The target, a ribosome silencing factor from an uncultured Duncaniella species: SAAVSRFVICEGSSSQNVAAIADNIRDYLLEHDRVKPYNYDGYGSSSWIVVDYGDTMVHVFTPQTRSLYDLEGLW

The starting design, an 83-residue minibinder: PIIFHVTVDGNTLDVRVTDDDGNVSDITAPIDDLTGDDYVVLDKDGNVSIVEEDDVPDGVEALKIHFDKDGNLVLIPLKTYSN

In silico complex, binder last:
Amino acid sequence: SAAVSRFVICEGSSSQNVAAIADNIRDYLLEHDRVKPYNYDGYGSSSWIVVDYGDTMVHVFTPQTRSLYDLEGLW
Amino acid sequence: PIIFHVTVDGNTLDVRVTDDDGNVSDITAPIDDLTGDDYVVLDKDGNVSIVEEDDVPDGVEALKIHFDKDGNLVLIPLKTYSN
């Protein structure tokens, strides 16, 4: 199978909300499943955060950034 | 890959699921109807539904949809780590 089996893509209403969403996902998986991501990126601006779990990639966007990437056909 | 697109617009949760074959299914629900224990399910026939935990079939792709006490979205892919 491909290295990535699934994408989870969502929006936060603000950069703070984007970071909170990404943190909540990471905290839940650590606490309940004892899983850490292989990598994560984007917290500096928090307009787009990616969290790499290997077979699953999580992307959290602000609405502006999401619209930009949808228009460019990245999905 | 299977793609779960989750969008919140006011009181509406909108989930678009693209399966491995490229088939796209959309489902929406009022957030007020969610219990905090809700899952988006892609079944073996390619049908998408939102169900509570007790109704999640075994062996399907499922994504837990939850809003924390501050209103932040939490998404948990249930089958990612069981293999």
């Amino acid at each position: 199978s491909a290295a990535v089996s699934r994408f989870v893509i969502c929006e936060g209403s603000s950069s703070q909300n984007v970071a909170a969403i990404a943190d909540n996902i990471r905290d839940y998986l650590l606490e309940h499943d004892r899983v850490k991501p292989y990598n994560y990126d984007g917290y500096g601006s928090s307009s787009w955060i990616v969290v790499d779990y290997g077979d699953t990639m999580v992307h959290v966007f602000t609405p502006q950034t999401r619209s930009l990437y949808d228009l460019e056909g990245l999905w | 890959p299977i793609i779960f697109h989750v969008t919140v617009d006011g009181n509406t949760l909108d989930v678009r699921v693209t399966d491995d074959d490229g088939n796209v299914s959309d489902i929406t629900a009022p957030i007020d109807d969610l219990t905090g224990d809700d899952y988006v399910v892609l079944d073996k026939d390619g049908n998408v539904s939102i169900v509570e935990e007790d109704d999640v079939p075994d062996g399907v792709e499922a994504l837990k949809i939850h809003f924390d006490k501050d209103g932040n979205l939490v998404l948990i892919p249930l089958k990612t780590y069981s293999n």

The site includes a target strand running from Arg6 to Glu11, which pairs with the binder's first strand through backbone hydrogen bonds. Nearby lie a target helix bearing Asn24, Ile25, Tyr28, Leu29 and Asp33, and loops bearing Val35 and Tyr53. All structures and outcomes here are computed predictions, and none has been tested experimentally. Edits always refer to binder residues.

## Candidate 1

Leu63Ile/Leu75Gln changes two strand leucines that rest on target Val8 and Ile25, respectively. Is this variant predicted to retain less affinity than the starting design?

Yes, it is predicted to retain less, so the start remains the running best. Ile63 only grazes target Val8, and Gln75 lies against target Cys10. Poorer hydrophobic packing is a likely cause, though either edit could be responsible.

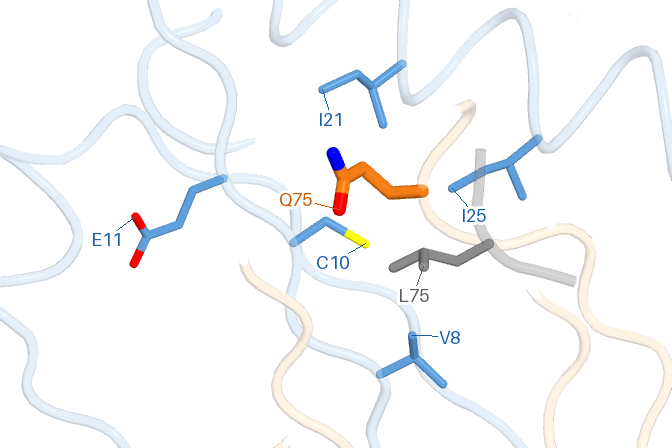
Leu75Gln near target Cys10 and Ile25, with the old side chain gray, the new one orange and target residues blue. Dashes in these pictures mark polar contacts in a single prediction; the text follows the consensus of the predictions, so the two can differ.

## Candidate 2

His5, in the first strand, touches target Ile9, while Leu42 makes no lasting contact. Does His5Tyr/Leu42Phe weaken or strengthen the modelled grip?

Neither: the modelled grip is essentially unchanged, and the edits are dropped. Tyr5 reaches target Trp75 as well as Ile9, and Phe42 stays off the interface. Extra contact need not bring an advantage.

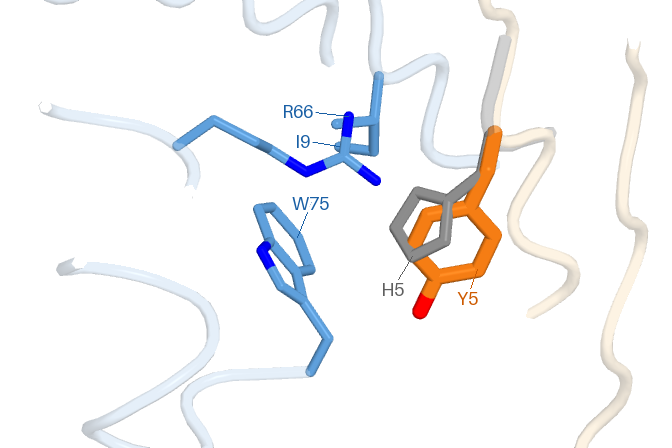
His5Tyr beside target Ile9, Arg66 and Trp75.

## Candidate 3

Ile76Glu/Pro77Gly replaces two seventh-strand residues that have no steady partner on the target. How would you characterise its predicted effect?

Unfavourable: predicted binding suffers, and the start is retained. Glu76 lies on target Tyr28 and Leu29, close to Asp33, while Gly77 brushes target Arg6. Repulsion between the acids may contribute, as may a strand loosened by glycine.

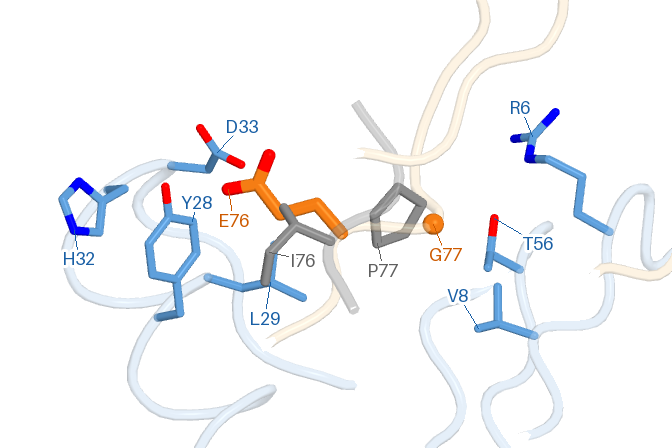
Ile76Glu/Pro77Gly with target Arg6, Tyr28, Leu29 and Asp33.

## Candidate 4

Neither Thr7, in the first strand, nor Asp38, in the fourth, touches the target consistently. Would Thr7Ser/Asp38Ser make the binder better?

Probably, yes, and this becomes the running best. Neither serine makes a steady contact, so the cause is unclear. Elsewhere, binder Ile76 now meets target Leu29, and binder Pro77 meets target Ile25 and Leu29, suggesting better seating against the helix. Binder Thr80 gives up its hydrogen bond to target Arg6.

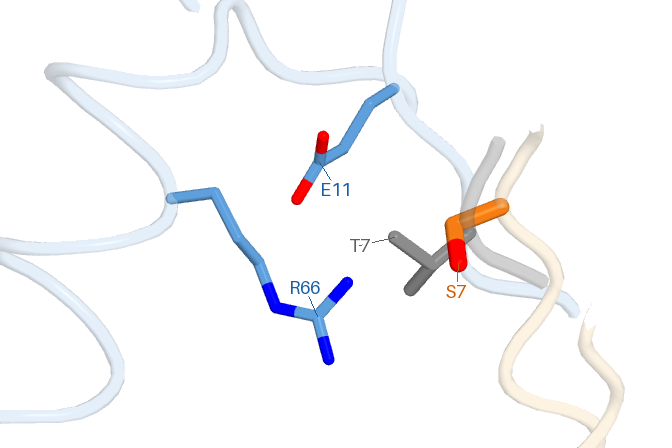
Thr7Ser with target Glu11 and Arg66.

## Candidate 5

Asp9Lys/Gly36Glu alters a first-strand residue and a loop residue, both without a regular target contact. How does the modelled variant bind compared with the running best?

It is predicted to bind more tightly, and both edits are carried forward. Lys9 forms a salt bridge with target Glu11, while Glu36 finds no partner. Swapping an acid for a base near a target acid plausibly helps, although the edit is not tested alone and packing along the helix also changes.

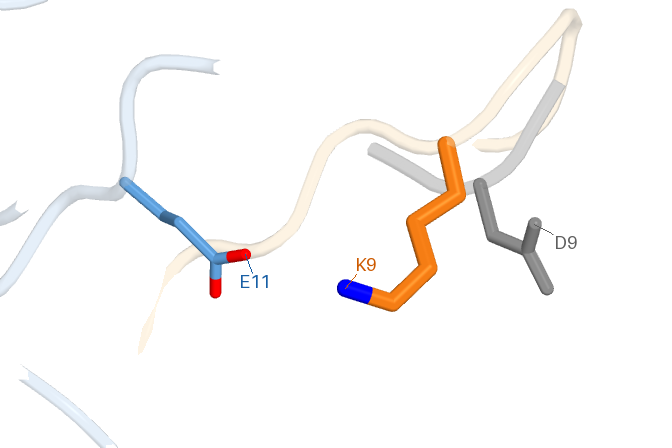
Asp9Lys beside target Glu11.

## Candidate 6

Binder His66 rests on target Tyr28, binder Val74 on target Ile21 and Asn24, and the backbone of loop residue Leu78 hydrogen-bonds to target Arg6. What would you expect from His66Asn/Val74Pro/Leu78Trp?

Expect weaker binding; the running best stands. Asn66 and Trp78 scarcely reach target Tyr28, Pro74 loses contact, and position 78 no longer bonds to target Arg6. Proline lacks a backbone NH and may distort the strand, but the three effects cannot be separated.

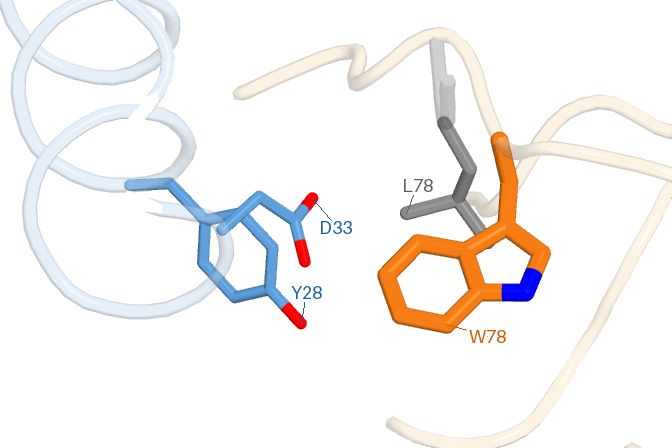
Leu78Trp with target Tyr28 and Asp33.

## Candidate 7

Binder Val6 pairs its backbone with target Ile9 and touches Cys10, while binder Pro77 sits against target Ile25, Leu29 and Thr56. Does Val6Phe/Pro77Ser retain less computed affinity than the running best?

Yes, computed affinity falls, and the edits are discarded. Phe6 keeps the backbone pairing but leans on target Val8, and Ser77 only skims target Leu29 and Asp33. The ring may be too bulky for the strand junction, and serine may be a poor substitute for proline's nonpolar surface.

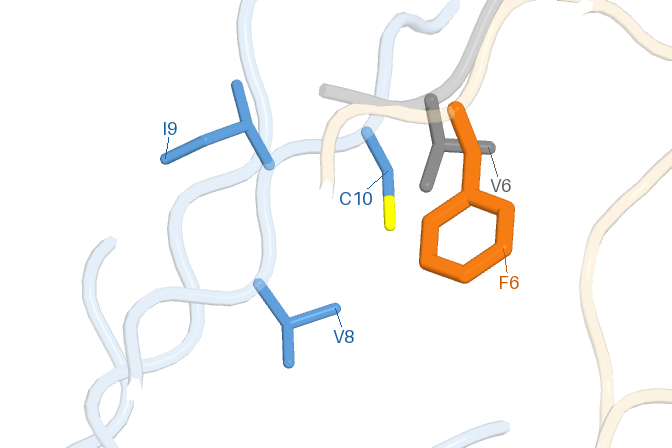
Val6Phe with target Val8, Ile9 and Cys10.

## Candidate 8

Val6Arg/His66Ile/Leu78Phe changes the valine beside target Ile9 and Cys10, the histidine on target Tyr28, and the leucine bonded to target Arg6. Does it weaken or strengthen the predicted grip?

It weakens the predicted grip greatly and is not kept. The binder's new Arg6 adds a hydrogen bond to the backbone of target Glu11, and Ile66 still touches target Tyr28. However, Phe78 disengages and binder Lys9 loses its salt bridge. The new bond apparently cannot offset these losses.

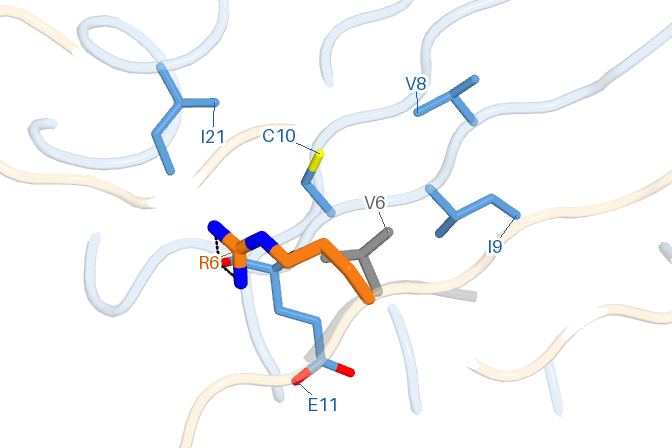
Val6Arg among target Val8, Ile9, Cys10, Glu11 and Ile21.

## Candidate 9

Phe4 pairs its backbone with target Phe7 and Ile9 and lays its ring against target Arg6 and Val8. Pro77 touches target Ile25, Leu29 and Thr56. What is the predicted effect of Phe4Leu/Pro77Tyr?

Strongly unfavourable: predicted binding suffers badly, so nothing is carried forward. Leu4 preserves the pairing but loses target Arg6. Tyr77 meets target Tyr28 and Leu29 and hydrogen-bonds to Asp33, while neighbouring contacts rearrange. Loss of the ring at position 4, reseating on the helix, or both could explain the drop.

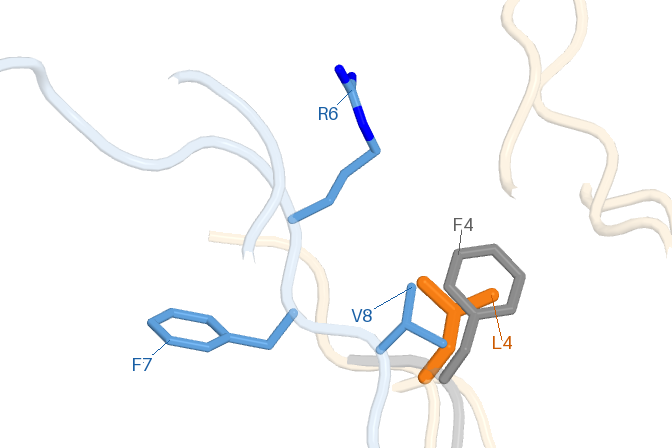
Phe4Leu beside target Arg6, Phe7 and Val8.

## Candidate 10

Loop residues Glu61 and Leu78 hold target Arg6 through a salt bridge and a backbone hydrogen bond, respectively, and His66 contacts target Tyr28. Would Glu61Tyr/His66Lys/Leu78Glu make the binder better?

Probably not; it looks far worse and is set aside. Tyr61 lies against target Ser5 and Arg6 without a salt bridge, and Lys66 hardly meets target Tyr28. Glu78 hydrogen-bonds to that tyrosine but approaches target Asp33. Charge repulsion and lost polar contacts to target Arg6 are plausible costs.

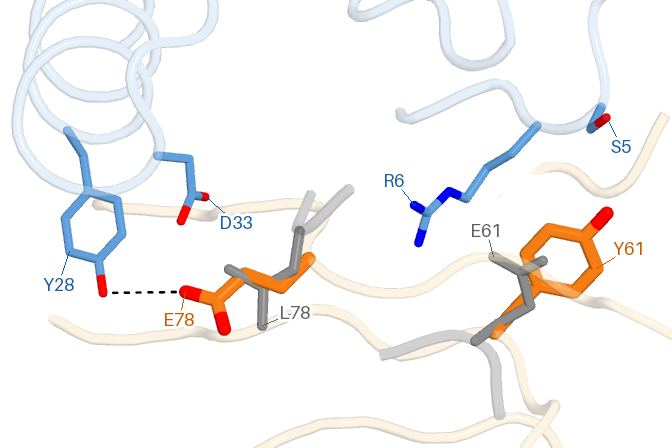
Glu61Tyr/Leu78Glu with target Ser5, Arg6, Tyr28 and Asp33.

## Candidate 11

His5 now touches target Trp75, and the backbone of Ala62 bonds to target Arg6. Loop residue Lys79 contacts target Val35, bonds to the backbone of Tyr53 and forms a salt bridge with Asp55. How does His5Tyr/Ala62Val/Lys79Phe compare with the running best in modelled binding?

It is predicted to bind more tightly and becomes the running best. Tyr5 rests on target Ile9, Val62 keeps the backbone bond, and Phe79 nestles among target Leu29, Val35, Tyr53 and Thr56. Filling this largely nonpolar patch may outweigh the salt bridges lost at binder positions 79 and 9. His5Tyr belonged to a neutral pair earlier, which points toward the other edits without isolating either.

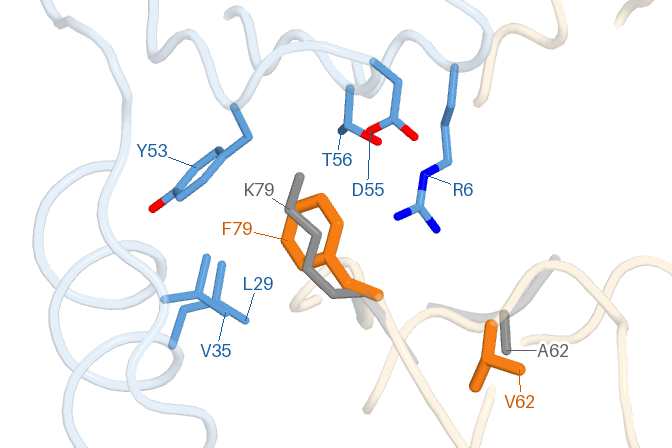
Ala62Val/Lys79Phe with target Arg6, Leu29, Val35, Tyr53, Asp55 and Thr56.

## Candidate 12

Asp68, in the sixth strand, hydrogen-bonds to target Asn24, and Pro77 rests on target Thr56. What would you expect if Asp68Glu/Pro77Asp were applied?

Expect much weaker binding; the edits are rejected. Glu68 has no stable contact, Asp77 sits near target Asp33, and the binder shifts on the target. Repulsion between acids is again a suspect, alongside the lost hydrogen bond.

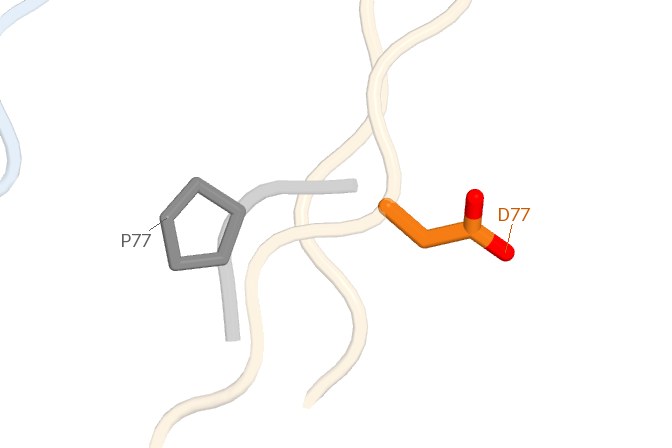
Pro77Asp with the old binder laid onto the new pose and no target residue near enough to draw.

## Candidate 13

His66Val/Pro77Leu replaces the residues lying against target Tyr28 and Thr56, respectively. Is this variant predicted to retain less affinity than the running best?

No, predicted affinity is about the same, and the running best stays. The binder repositions, with Val66 out of contact and Leu77 against target Tyr28 and Leu29. The nonpolar leucine may compensate for what is lost, so neither original side chain appears indispensable.

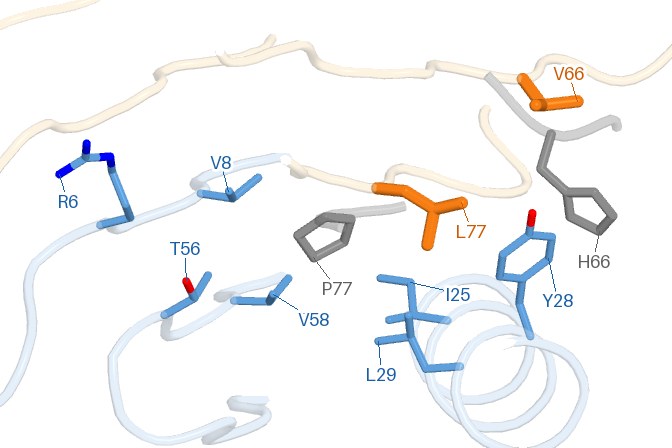
His66Val/Pro77Leu with target residues including Tyr28, Leu29 and Thr56.

## Candidate 14

Ile2 pairs its backbone with target Ser5 and Phe7, and Lys64, in the sixth strand, leans on target Tyr28. Does Ile2Lys/Lys64Ala weaken or strengthen the computed grip?

Neither, the computed grip hardly changes, and the edits are left behind. Lys2 keeps the pairing, probably because those bonds use only the backbone. Ala64 all but loses target Tyr28, and the salt bridge from binder Lys9 returns without a net gain.

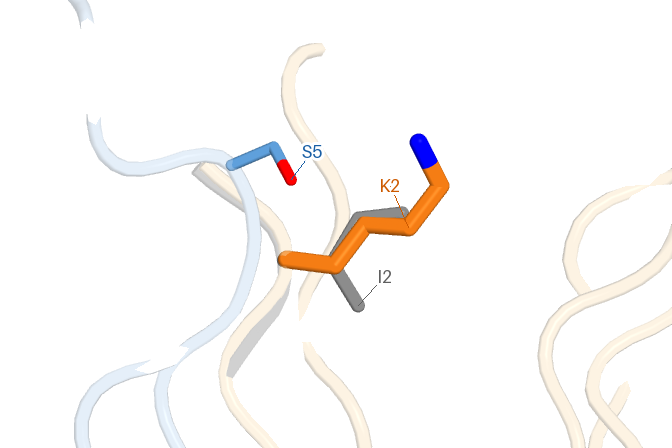
Ile2Lys beside target Ser5.

## Candidate 15

Ile3, in the first strand, contacts target Phe7, and Glu61 forms its salt bridge with target Arg6. How would you characterise the predicted effect of Ile3Tyr/Glu61Tyr?

Neutral: predicted binding is essentially unaltered, and the running best holds. Each tyrosine lies against its predecessor's partner. The salt bridge therefore seems replaceable, which suggests that the other edits mattered more in candidate 10.

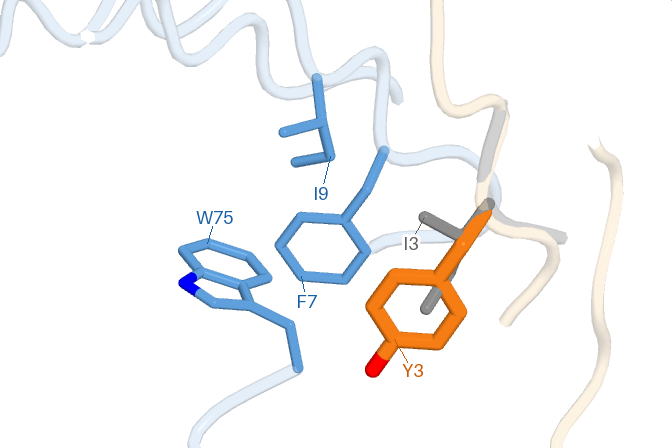
Ile3Tyr with target Phe7, Ile9 and Trp75.

## Candidate 16

Phe4 lies along the target strand from Arg6 to Ile9, and Lys64 touches target Tyr28. Would Phe4Glu/Lys64Ile improve the binder?

Probably not; it looks much worse and is dropped. Glu4 makes only glancing contact with target Phe7 and Ile9, as does Ile64 with target Tyr28. Binder Pro1 and Ile2 lose contacts too. Since alanine was tolerated at position 64, the likelier cause is that trading the ring for a charge loosens the strand pairing.

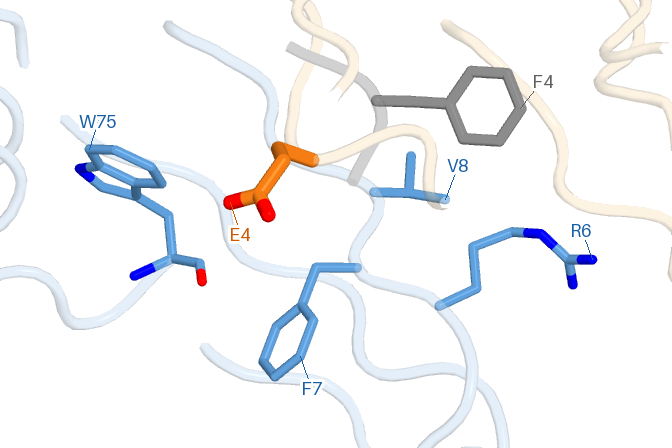
Phe4Glu with target Arg6, Phe7, Val8 and Trp75.

## Candidate 17

The terminal Pro1 rests on target Ser5 and Phe7, Val74 touches target Asn24 and Ile25, and Leu78 bonds through its backbone to target Arg6. What would you expect from Pro1Trp/Val74Leu/Leu78Tyr?

Expect far weaker binding, leaving the running best in place. Trp1 keeps only target Ser5, Leu74 adds target Ile21, and Tyr78 preserves the backbone bond. Binder Phe4 slips off target Val8. The larger side chains may disturb the fit, but these contacts do not readily explain so large a drop.

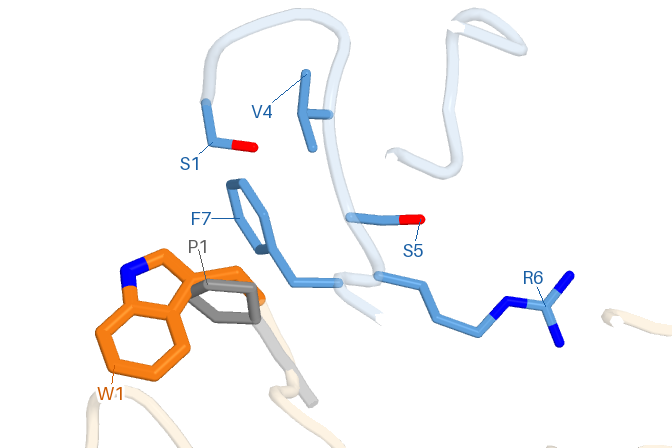
Pro1Trp with target Val4, Ser5, Arg6 and Phe7.

## The resulting design and its site

The overall best is candidate 11, which carries Thr7Ser/Asp38Ser, Asp9Lys/Gly36Glu and His5Tyr/Ala62Val/Lys79Phe. It is predicted to be far better than the start, and its interface is modelled with confidence.

Its sequence: PIIFYVSVKGNTLDVRVTDDDGNVSDITAPIDDLTEDSYVVLDKDGNVSIVEEDDVPDGVEVLKIHFDKDGNLVLIPLFTYSN

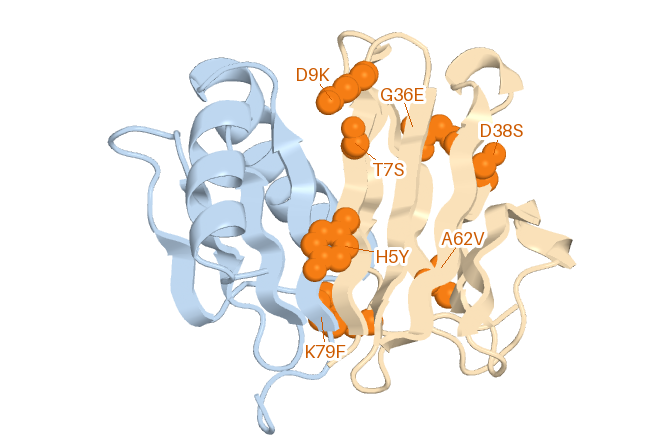
The final complex, with the target pale blue, the binder pale orange and side chains that differ from the start as orange spheres.

The predictions favor a binder whose positions 2, 4 and 6 pair through the backbone with target Ser5, Phe7 and Ile9. They prefer phenylalanine at binder position 4 and a compact valine at 6, while positions 2, 3 and 5 accept some variation. A lysine at 9 may help, though its salt bridge is absent from the best design.

Against the target helix and nearby loops, they favor nonpolar binder residues: Val74, Ile76, proline or leucine at 77, and an aromatic ring at 79. Binder Asp68 bonds to target Asn24, and the backbones of binder Val62 and Leu78 bond to target Arg6. Every candidate replacing Leu78 fares worse, whereas binder positions 61, 64 and 66 show more latitude.

The predictions argue against acids at binder positions 76 to 78, near target Asp33, against an acid at 4, and against bulky residues at 6. Because every candidate combines edits, each of these preferences remains an inference.